Side-chain chemistry at a modelled interface between a nanobody and AllR

A surface that mixes acidic, basic and nonpolar groups poses a problem of matching: a binder must cover the nonpolar parts while compensating the polar groups for the water it displaces. The site considered here was such a surface, on the IclR-ED domain of the HTH-type transcriptional repressor AllR from Escherichia coli. Every structure was predicted, and every effect on binding was computed rather than measured.

Target sequence: VLSVAGPFMRRLMLLSGETVNVAIRNGNEAVLIGQLECKSMVRMCAPLGSRLPLHASGAGKALLYPLAEEELMSIILQTGLQQFTPTTLVDMPTLLKDLEQARELGYTVDKEEHVVGLNCIASAIYDDVGSVVAAISISGPSSRLTEDRFVSQGELVRDTARDISTALGL

Starting nanobody (VHH), 124 residues: QVQLQESGGGLVQAGGSLRLSCTTSGRTFRLRVMSWFRQAPGEEREFVGAIDLGSGSTYYADSVKGRFTISRDNAKNTFYLQMNSLKTEDTAVYYCAATRFIDGFKKPEKYDYWGQGTQVTVSS

Computed backbone of the complex, before any changes:
């Protein structure tokens, strides 16, 4: 995925003005494997290998929304729905509705659900047989990546993820 | 490399029923979602409903929920739109569409494969 994603990550970073991440699922967590930091002094930044909750991060939810409900429920039974912030989705019906909306839109929204002050928008990347293999996201301070930008930026992230999936052979 | 062919359109009175068919052929192994869209004269294509080919889950626009049903017959490579309780506002050209992506499936611009369309006319 990373060998292909570089040019798309750069374009997304320049167009969004926010840090771009690529994450994969490793067991019950999302793991950050790629990052291209935006140029703003106030920005999201985390070490590669950082682990993110699947249910409470934009990238984590993007790794979940393509899955069948049975598989999704199996994962959540193992992880639980820990509350990280006042806006974390902490019950299964609420999470499932959020994931269904993400599937329909093509992107997830993490409105300070993992870290207060941080918003994230993410979309799934698929391999050549249609299996989700990664998520691409933008992340930034909620004061800059504001709610009125979620639709336009969500579409941008979704279209970027589609381009990467096409480049992987889908 | 994917061909879609709609059939089953026609003239029907309000309150009536009609079943549309969409036969698929070609390189279908990558398809994830099959959908129906419709377009009335002078309007943009509108999402009607979809089926996830992996899970079998179905999705419907609010305007047709409870009246329209999507199903498929894998042996015949055909998927169906059963339309009940038809209204005059359901009059449109109905299109079958297919995509490789599970996400964004309500947006017509995300579909690369389209049928030619079949006219449904609902008279009062």
């Amino acid at each position: 995925v990373l060998s292909v994603a570089g040019p798309f990550m750069r374009r997304l970073m320049l167009l969004s003005g926010e840090t771009v991440n690529v994450a994969i699922r490793n067991g019950n967590e999302a793991v950050l494997i790629g990052q291209l930091e935006c140029k703003s002094m106030v920005r999201m930044c985390a070490p590669l290998g950082s682990r993110l909750p699947l249910h409470a991060s934009g990238a984590g939810k993007a790794l979940l929304y393509p899955l069948a409900e049975e598989e999704l429920m199996s994962i959540i039974l193992q992880t639980g729905l820990q509350q990280f912030t006042p806006t974390t989705l902490v019950d299964m019906p609420t999470l499932l509705k959020d994931l269904e909306q993400a599937r329909e839109l093509g992107y997830t929204v993490d409105k300070e659900e993992h870290v207060v002050g941080l918003n994230c928008i993410a979309s799934a990347i698929y391999d050549d047989v249609g299996s989700v293999v990664a998520a691409i996201s933008i992340s930034g301070p909620s004061s800059r990546l504001t709610e009125d930008r979620f639709v336009s930026q969500g579409e941008l992230v979704r279209d970027t993820a589609r381009d990467i999936s096409t480049a992987l052979g889908l | 490399q994917v061909q879609l062919q709609e059939s089953g359109g026609g003239l029907v009175q309000a309150g009536g029923s009609l079943r549309l068919s969409c036969t698929t052929s070609g390189r279908t192994f990558r398809l994830r979602v099959m959908s129906w869209f419709r377009q009335a004269p002078g309007e943009e294509r509108e999402f009607v409903g979809a089926i996830d080919l992996g899970s079998g889950s179905t999705y419907y626009a609010d305007s047709v929920k409870g009246r329209f049903t999507i199903s498929r017959d894998n042996a015949k490579n055909t998927f169906y739109l059963q339309m009940n309780s038809l209204k005059t506002e359901d009059t449109a050209v109905y299109y079958c569409a297919a995509t490789r992506f599970i996400d964004g499936f309500k947006k017509p611009e995300k579909y690369d494969y389209w049928g030619q369309g079949t006219q449904v006319t609902v008279s009062s």

Residues were numbered sequentially along each chain, not by an antibody scheme. Each mutant was made from, and compared with, the current lead, meaning the best design up to that point.

According to the model, p.Lys106Tyr/p.Asp112Gln probably impaired recognition of the target. Both mutations removed charges from CDR3, the binder's third antigen-binding loop. Neither the starting design nor the mutant could be placed reliably on AllR, so contacts offered no explanation. The starting design remained the current lead.

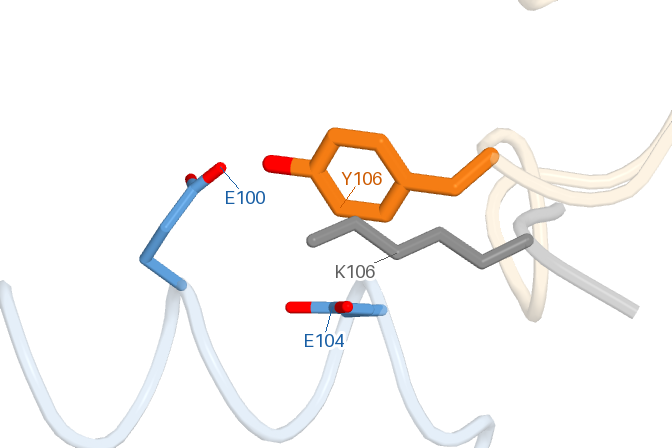
The p.Lys106Tyr site with target Glu100 and Glu104, showing the old side chain in gray, the new one in orange and target residues in blue. Here and below, any dashes link polar atoms that lie close in one sampled model; the discussion ignores those that don't recur across predictions.

The p.Lys110Tyr mutant was expected to bind far more tightly than the current lead, and replaced it. The complex now had a well-defined arrangement, in which binder Tyr110 hydrogen-bonded to target Arg158 and Asp159, lay against Arg158 and Arg162, and made a backbone hydrogen bond to the latter. A neutral, hydrogen-bonding ring plausibly suited these arginines better than a positively charged lysine had.

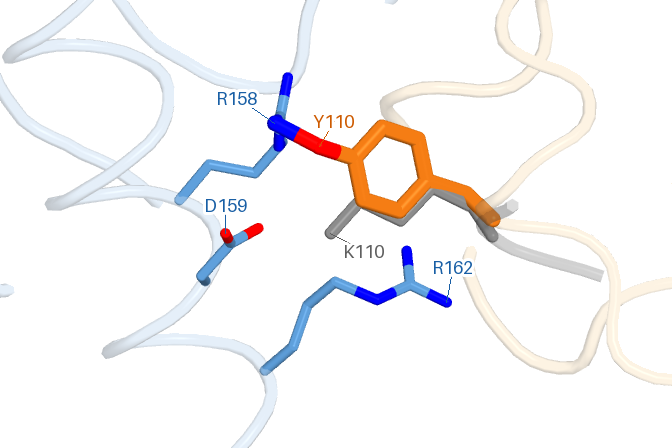
The p.Lys110Tyr site with target Arg158, Asp159 and Arg162.

The binder was next altered by p.Thr58Ile/p.Gly104Ala, and its predicted grip tightened. Binder position 58, in CDR2, had no persistent target contact before or after. In CDR3, Ala104 retained glycine's main-chain hydrogen bond to target Arg103 but not that to Glu104. Contacts were also lost elsewhere, leaving the gain unexplained and attributable to neither mutation alone. Both were carried forward.

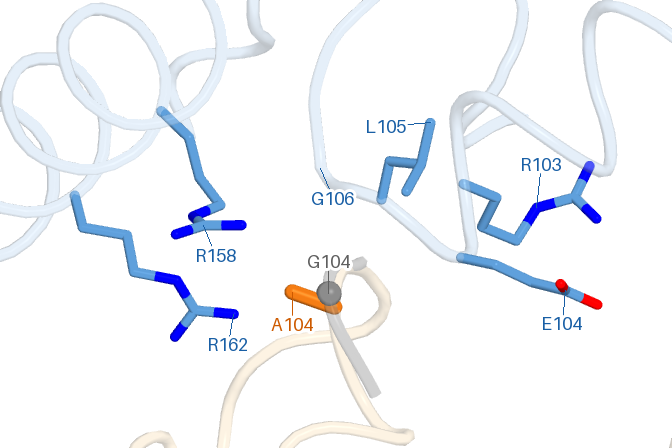
The p.Gly104Ala site with target Arg103, Glu104, Leu105 and Gly106.

Applied to this binder, p.Ile102Trp/p.Asp103Phe yielded a far looser predicted complex and was discarded. Binder Ile102 had rested against target Pro66 and Tyr126, while binder Asp103 had hydrogen-bonded to target Tyr65 and Tyr126 and formed a salt bridge with Arg162. The mutant had no reliable placement, perhaps because the large rings crowded the site and removed its polar anchor.

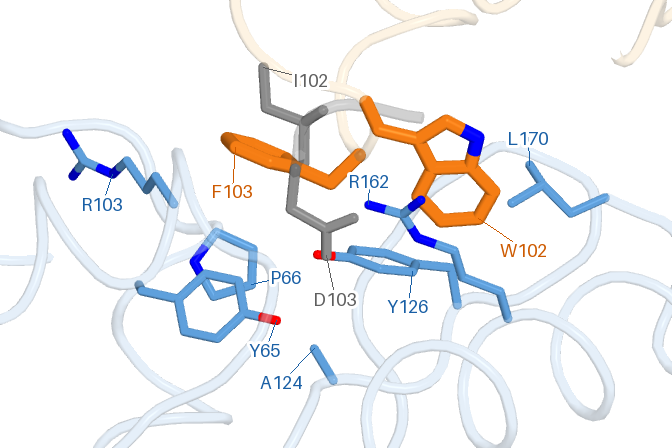
The p.Ile102Trp/p.Asp103Phe sites with target Tyr65, Pro66, Tyr126 and Arg162.

The mutation p.Lys106Asn amounted to a predicted downgrade in binding and was not kept. Binder Lys106 had lain along target Glu104 and formed a salt bridge with it, whereas the shorter, neutral asparagine scarcely reached it. Binder Arg100 and Phe101 also lost their packing against target Leu170. New contacts, including a salt bridge from binder Arg30 to target Asp128, apparently did not compensate.

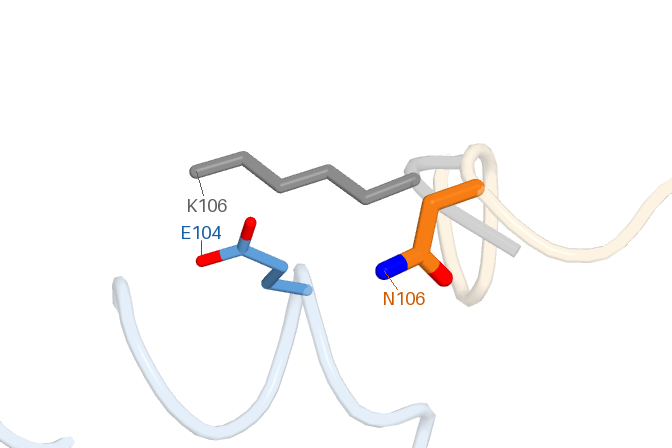
The p.Lys106Asn site with target Glu104.

With p.Asp103Pro/p.Tyr110Gln, the complex was predicted to form far less readily, and the current lead stood. No dependable binding mode emerged. Proline could not reproduce the aspartate's side-chain hydrogen bonds to target Tyr65 and Tyr126, and glutamine lacked the ring that had covered target Arg158 and Arg162. Either loss might have been responsible.

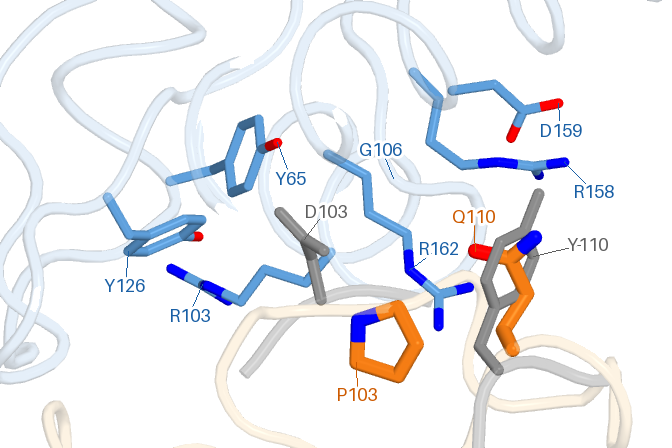
The p.Asp103Pro/p.Tyr110Gln sites with target Tyr65, Tyr126, Arg158 and Arg162.

In the model, p.Phe101Lys/p.Ala104His probably impaired recognition severely, and both mutations were dropped. Binder Phe101 had packed against target Tyr126, Arg162, Ser165 and Leu170, and binder Ala104 had bonded to the main chain of target Arg103. The mutant's placement was uncertain. Lysine may have been ill suited to a partly nonpolar patch beside an arginine, although histidine could also have contributed.

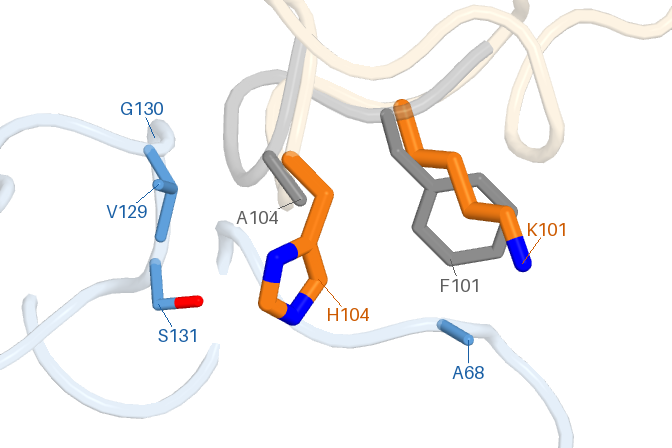
The p.Phe101Lys/p.Ala104His sites with target Ala68, Val129, Gly130 and Ser131, the previous binder overlaid on the new pose.

One would have expected the p.Asp103Ser/p.Ala104Gly mutant to bind more weakly than the current lead, which was retained. Binder Ser103 still hydrogen-bonded to target Tyr65 and Tyr126, but lost the salt bridge to Arg162 and the packing against Arg103 and Tyr126. Binder Gly104 preserved the main-chain bond to target Arg103. Lost charge, reduced packing or a more flexible loop could each have mattered.

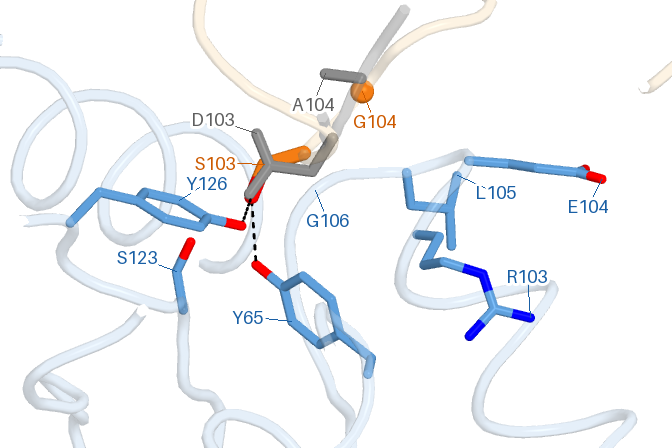
The p.Asp103Ser/p.Ala104Gly sites with target Tyr65, Arg103, Gly106 and Tyr126.

When the binder was altered by p.Phe101Ile, its modelled grip tightened, and this mutant became the current lead. Isoleucine kept the packing against target Tyr126 and Leu170 while giving up Arg162 and Ser165. Among other shifts, binder Arg32 and Arg100 gained hydrogen bonds to the backbones of target Pro66 and Asp128, respectively. The smaller hydrophobic side chain may have let neighbouring residues settle more favorably.

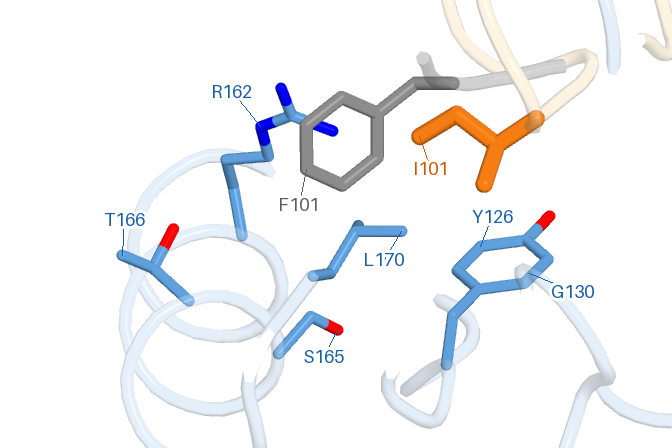
The p.Phe101Ile site with target Tyr126, Arg162, Ser165 and Leu170.

Introducing p.Arg100Ile/p.Phe105Gln gave a much looser binder in the prediction, and neither mutation was kept. Binder Ile100 packed against target Val129, Gly130 and Leu170 but lacked arginine's hydrogen bond to the Asp128 backbone. Binder Gln105 only grazed target Arg103 and Glu104, against which phenylalanine had rested. The added nonpolar contact seemingly could not offset these losses.

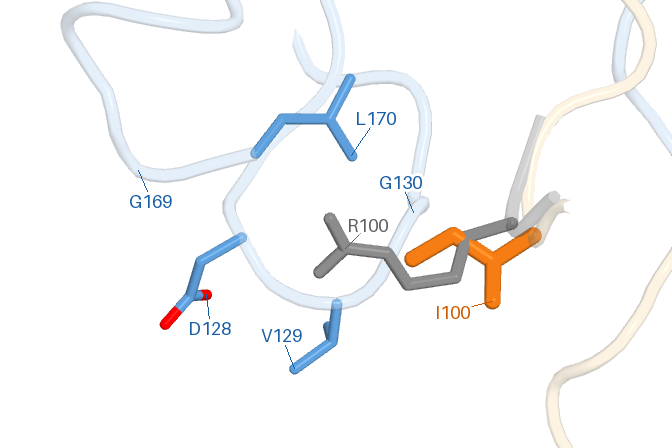
The p.Arg100Ile site with target Asp128, Val129, Gly130 and Leu170.

The pair p.Asp103Phe/p.Ala104Trp represented a large computed downgrade and was set aside. The binder could no longer be positioned with confidence. Phenylalanine had no means of replacing the aspartate's hydrogen bonds to target Tyr65 and Tyr126, and tryptophan may have been too bulky where the binder backbone met that of target Arg103.

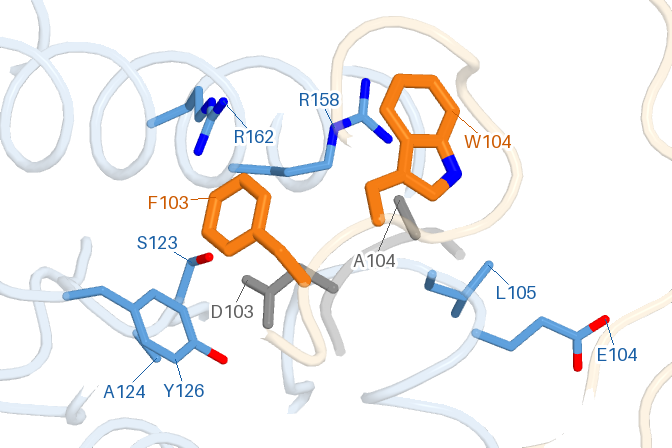
The p.Asp103Phe/p.Ala104Trp sites with target Leu105, Tyr126, Arg158 and Arg162.

After p.Ala104Gly/p.Tyr110Glu, the complex was expected to form less readily, so the current lead was unchanged. Binder Glu110 formed a salt bridge with target Arg162, but binder Asp112 lost its own to that residue, and the tyrosine's packing and hydrogen bonds disappeared. Binder Gly104 kept the backbone bond to target Arg103. Complementary charge seemed a poor substitute for the ring, though glycine's share was not isolated.

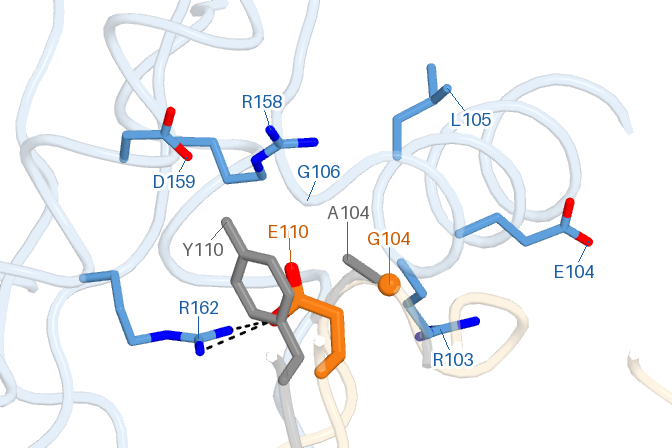
The p.Ala104Gly/p.Tyr110Glu sites with target Arg103, Arg158, Asp159 and Arg162.

As modelled, p.Asp103Trp/p.Lys107Tyr probably weakened recognition greatly, and it was not pursued. Binder Lys107 had lain against the like-charged target Arg158, so tyrosine might have relieved some repulsion. Yet no credible arrangement was found, plausibly because tryptophan could not fill the aspartate's role at target Tyr65 and Tyr126.

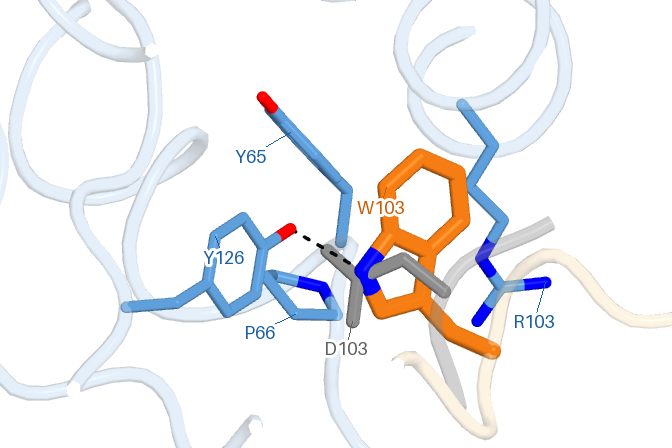
The p.Asp103Trp site with target Tyr65, Pro66, Arg103 and Tyr126, the previous binder overlaid on the new pose.

The p.Leu31Ile/p.Ser55Gly mutant was expected to bind slightly more tightly and became the current lead. Binder position 31, in CDR1, made no lasting target contact, and position 55 only brushed target Glu69 with either residue. However, binder Gly54 gained a main-chain hydrogen bond with Glu69, and binder Tyr59 a hydrogen bond to target Glu100. The new glycine may have allowed CDR2 to adjust, but it was not tested alone.

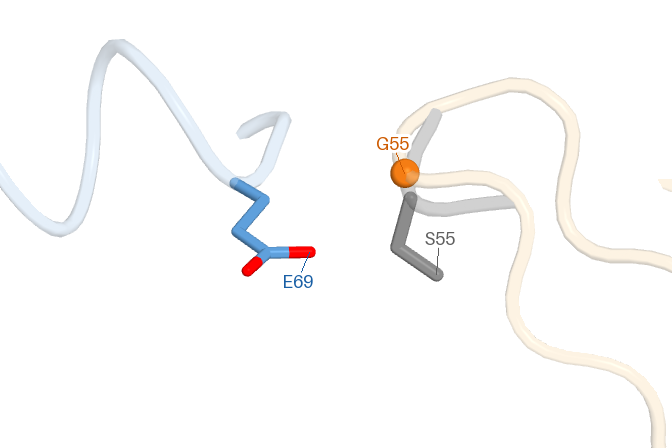
The p.Ser55Gly site with target Glu69.

The binder then received p.Tyr59Arg/p.Ala104Leu. Its predicted grip tightened slightly, and both mutations were retained. Binder Arg59 formed a salt bridge with target Glu100 in place of tyrosine's hydrogen bond and packing, but approached the like-charged target Arg103. Binder Leu104 kept the main-chain bond and added packing against target Leu105, Gly106 and Arg158. Repulsion, and the loss of binder Tyr110's hydrogen bond to Arg158, may have limited the gain.

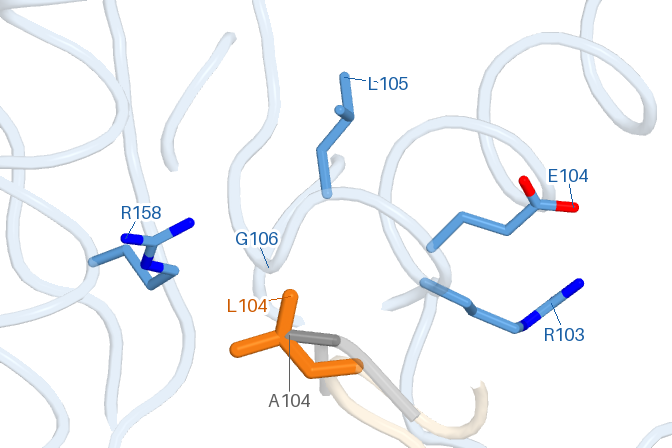
The p.Ala104Leu site with target Arg103, Leu105, Gly106 and Arg158.

On its own, p.Asp103Ser yielded a looser predicted binder and was rejected. Serine maintained the hydrogen bond and packing with target Tyr126 but lost contact with Tyr65 and Gly106. This single mutation suggested that the longer, charged aspartate engaged the two tyrosines better than a small hydroxyl side chain could.

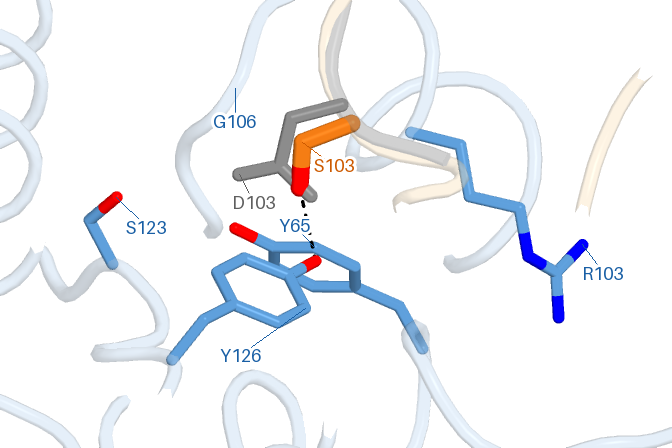
The p.Asp103Ser site with target Tyr65, Gly106 and Tyr126.

The combination p.Ile102Tyr/p.Phe105Tyr counted as a modelled downgrade and was not adopted. Binder Tyr102 still touched target Arg103 but lost isoleucine's packing against Tyr65 and Pro66. Binder Tyr105 gained a hydrogen bond to target Glu100 while leaving Arg103. Backbone bonds to target Leu67 and Glu69 also disappeared, suggesting that the larger side chains displaced this part of the interface.

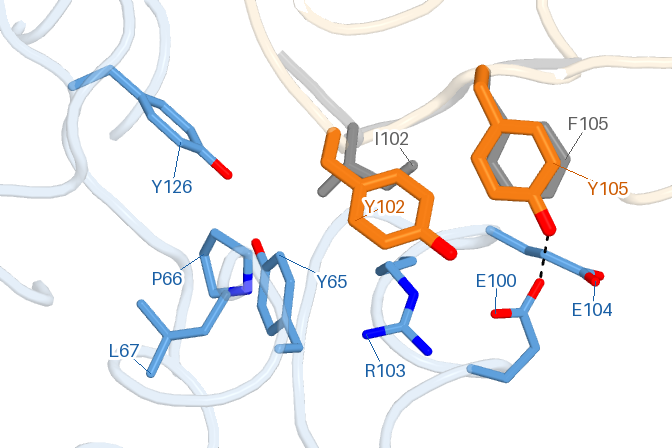
The p.Ile102Tyr/p.Phe105Tyr sites with target Tyr65, Pro66, Glu100 and Arg103.

Once the binder carried p.Arg100Thr/p.Ile101Gln, its complex was predicted to form much less readily, and the current lead was kept. Binder Thr100 lost the hydrogen bond to the target Asp128 backbone and hardly reached Leu170. Binder Gln101 still met target Tyr126 and Leu170, though not Gly130. Shorter reach at one position and a polar amide on a nonpolar patch at the other were both plausible costs.

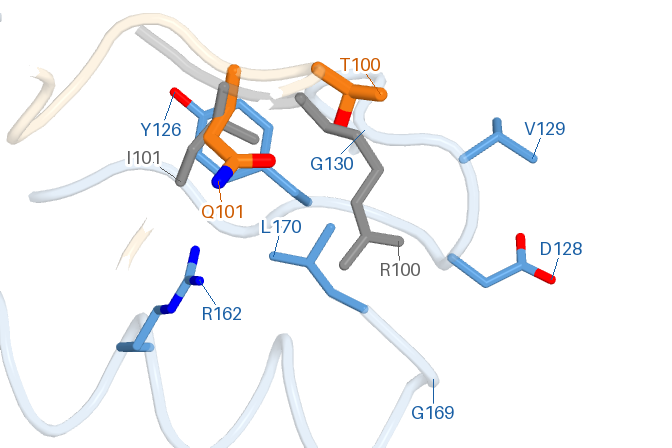
The p.Arg100Thr/p.Ile101Gln sites with target Tyr126, Asp128, Gly130 and Leu170.

By the model's account, p.Phe105Asp/p.Lys106Asn probably impaired recognition sharply, and it was discarded. The mutant lacked a well-supported binding mode. It had lost the ring that covered target Arg103 and Glu104 and the lysine that paired with Glu104, and the new aspartate may also have repelled that glutamate.

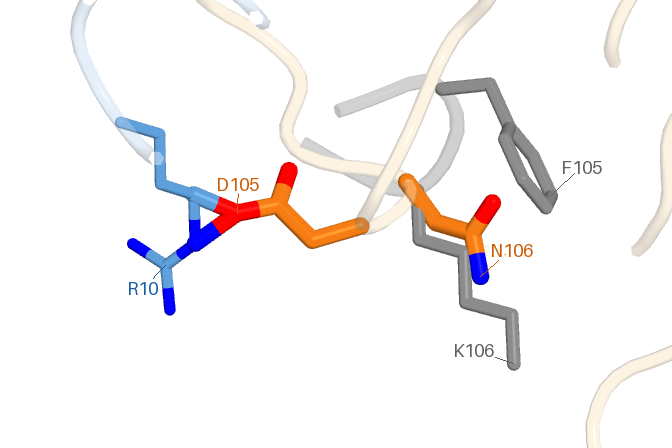
The p.Phe105Asp/p.Lys106Asn sites with target Arg10, the previous binder overlaid on the new pose.

The best design overall differed from the start by p.Leu31Ile/p.Ser55Gly/p.Thr58Ile/p.Tyr59Arg/p.Phe101Ile/p.Gly104Leu/p.Lys110Tyr. It was predicted to bind far better than the starting nanobody, through a confidently modelled interface.

Final sequence: QVQLQESGGGLVQAGGSLRLSCTTSGRTFRIRVMSWFRQAPGEEREFVGAIDLGGGSIRYADSVKGRFTISRDNAKNTFYLQMNSLKTEDTAVYYCAATRIIDLFKKPEYYDYWGQGTQVTVSS

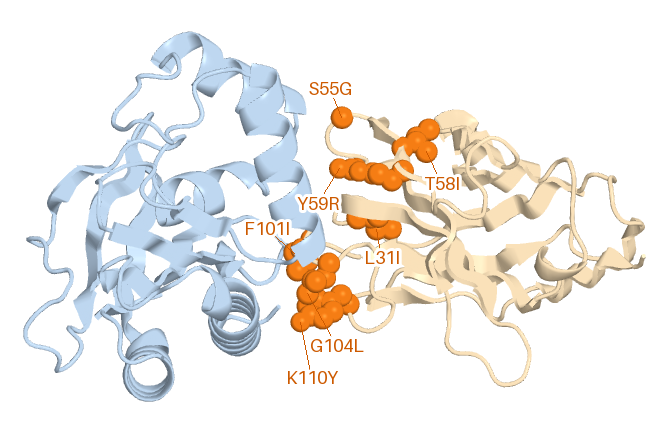
The final complex, with the target in pale blue, the binder in pale orange and side chains that differ from the start as orange spheres.

Taken together, the predictions favored an interface carried by binder residues 100 to 106 of CDR3. At its centre they favored Asp103, hydrogen-bonded to target Tyr65 and Tyr126, flanked by branched hydrophobic side chains: Ile101 against target Tyr126 and Leu170, Ile102 against target Tyr65 and Pro66, and Leu104 against target Leu105 and Arg158. On one side, the long binder Arg100 reached the target Asp128 backbone; on the other, binder Phe105 and Lys106 offered target Glu104 a ring and a positive charge. Binder Arg32 and Gly54 added bonds to the target backbone, and binder Arg59 paired with target Glu100. Tyrosine was strongly favored over lysine at binder position 110, although it was not among the final design's principal contacts.

The predictions disfavored serine at binder position 103 and asparagine at 106, each tested alone. Less certainly, because the mutations came in pairs, they argued against proline or aromatic rings at 103, large aromatics at 102 and 104, polar side chains at 101, shorter ones at 100, and loss of the rings at 105 and 110.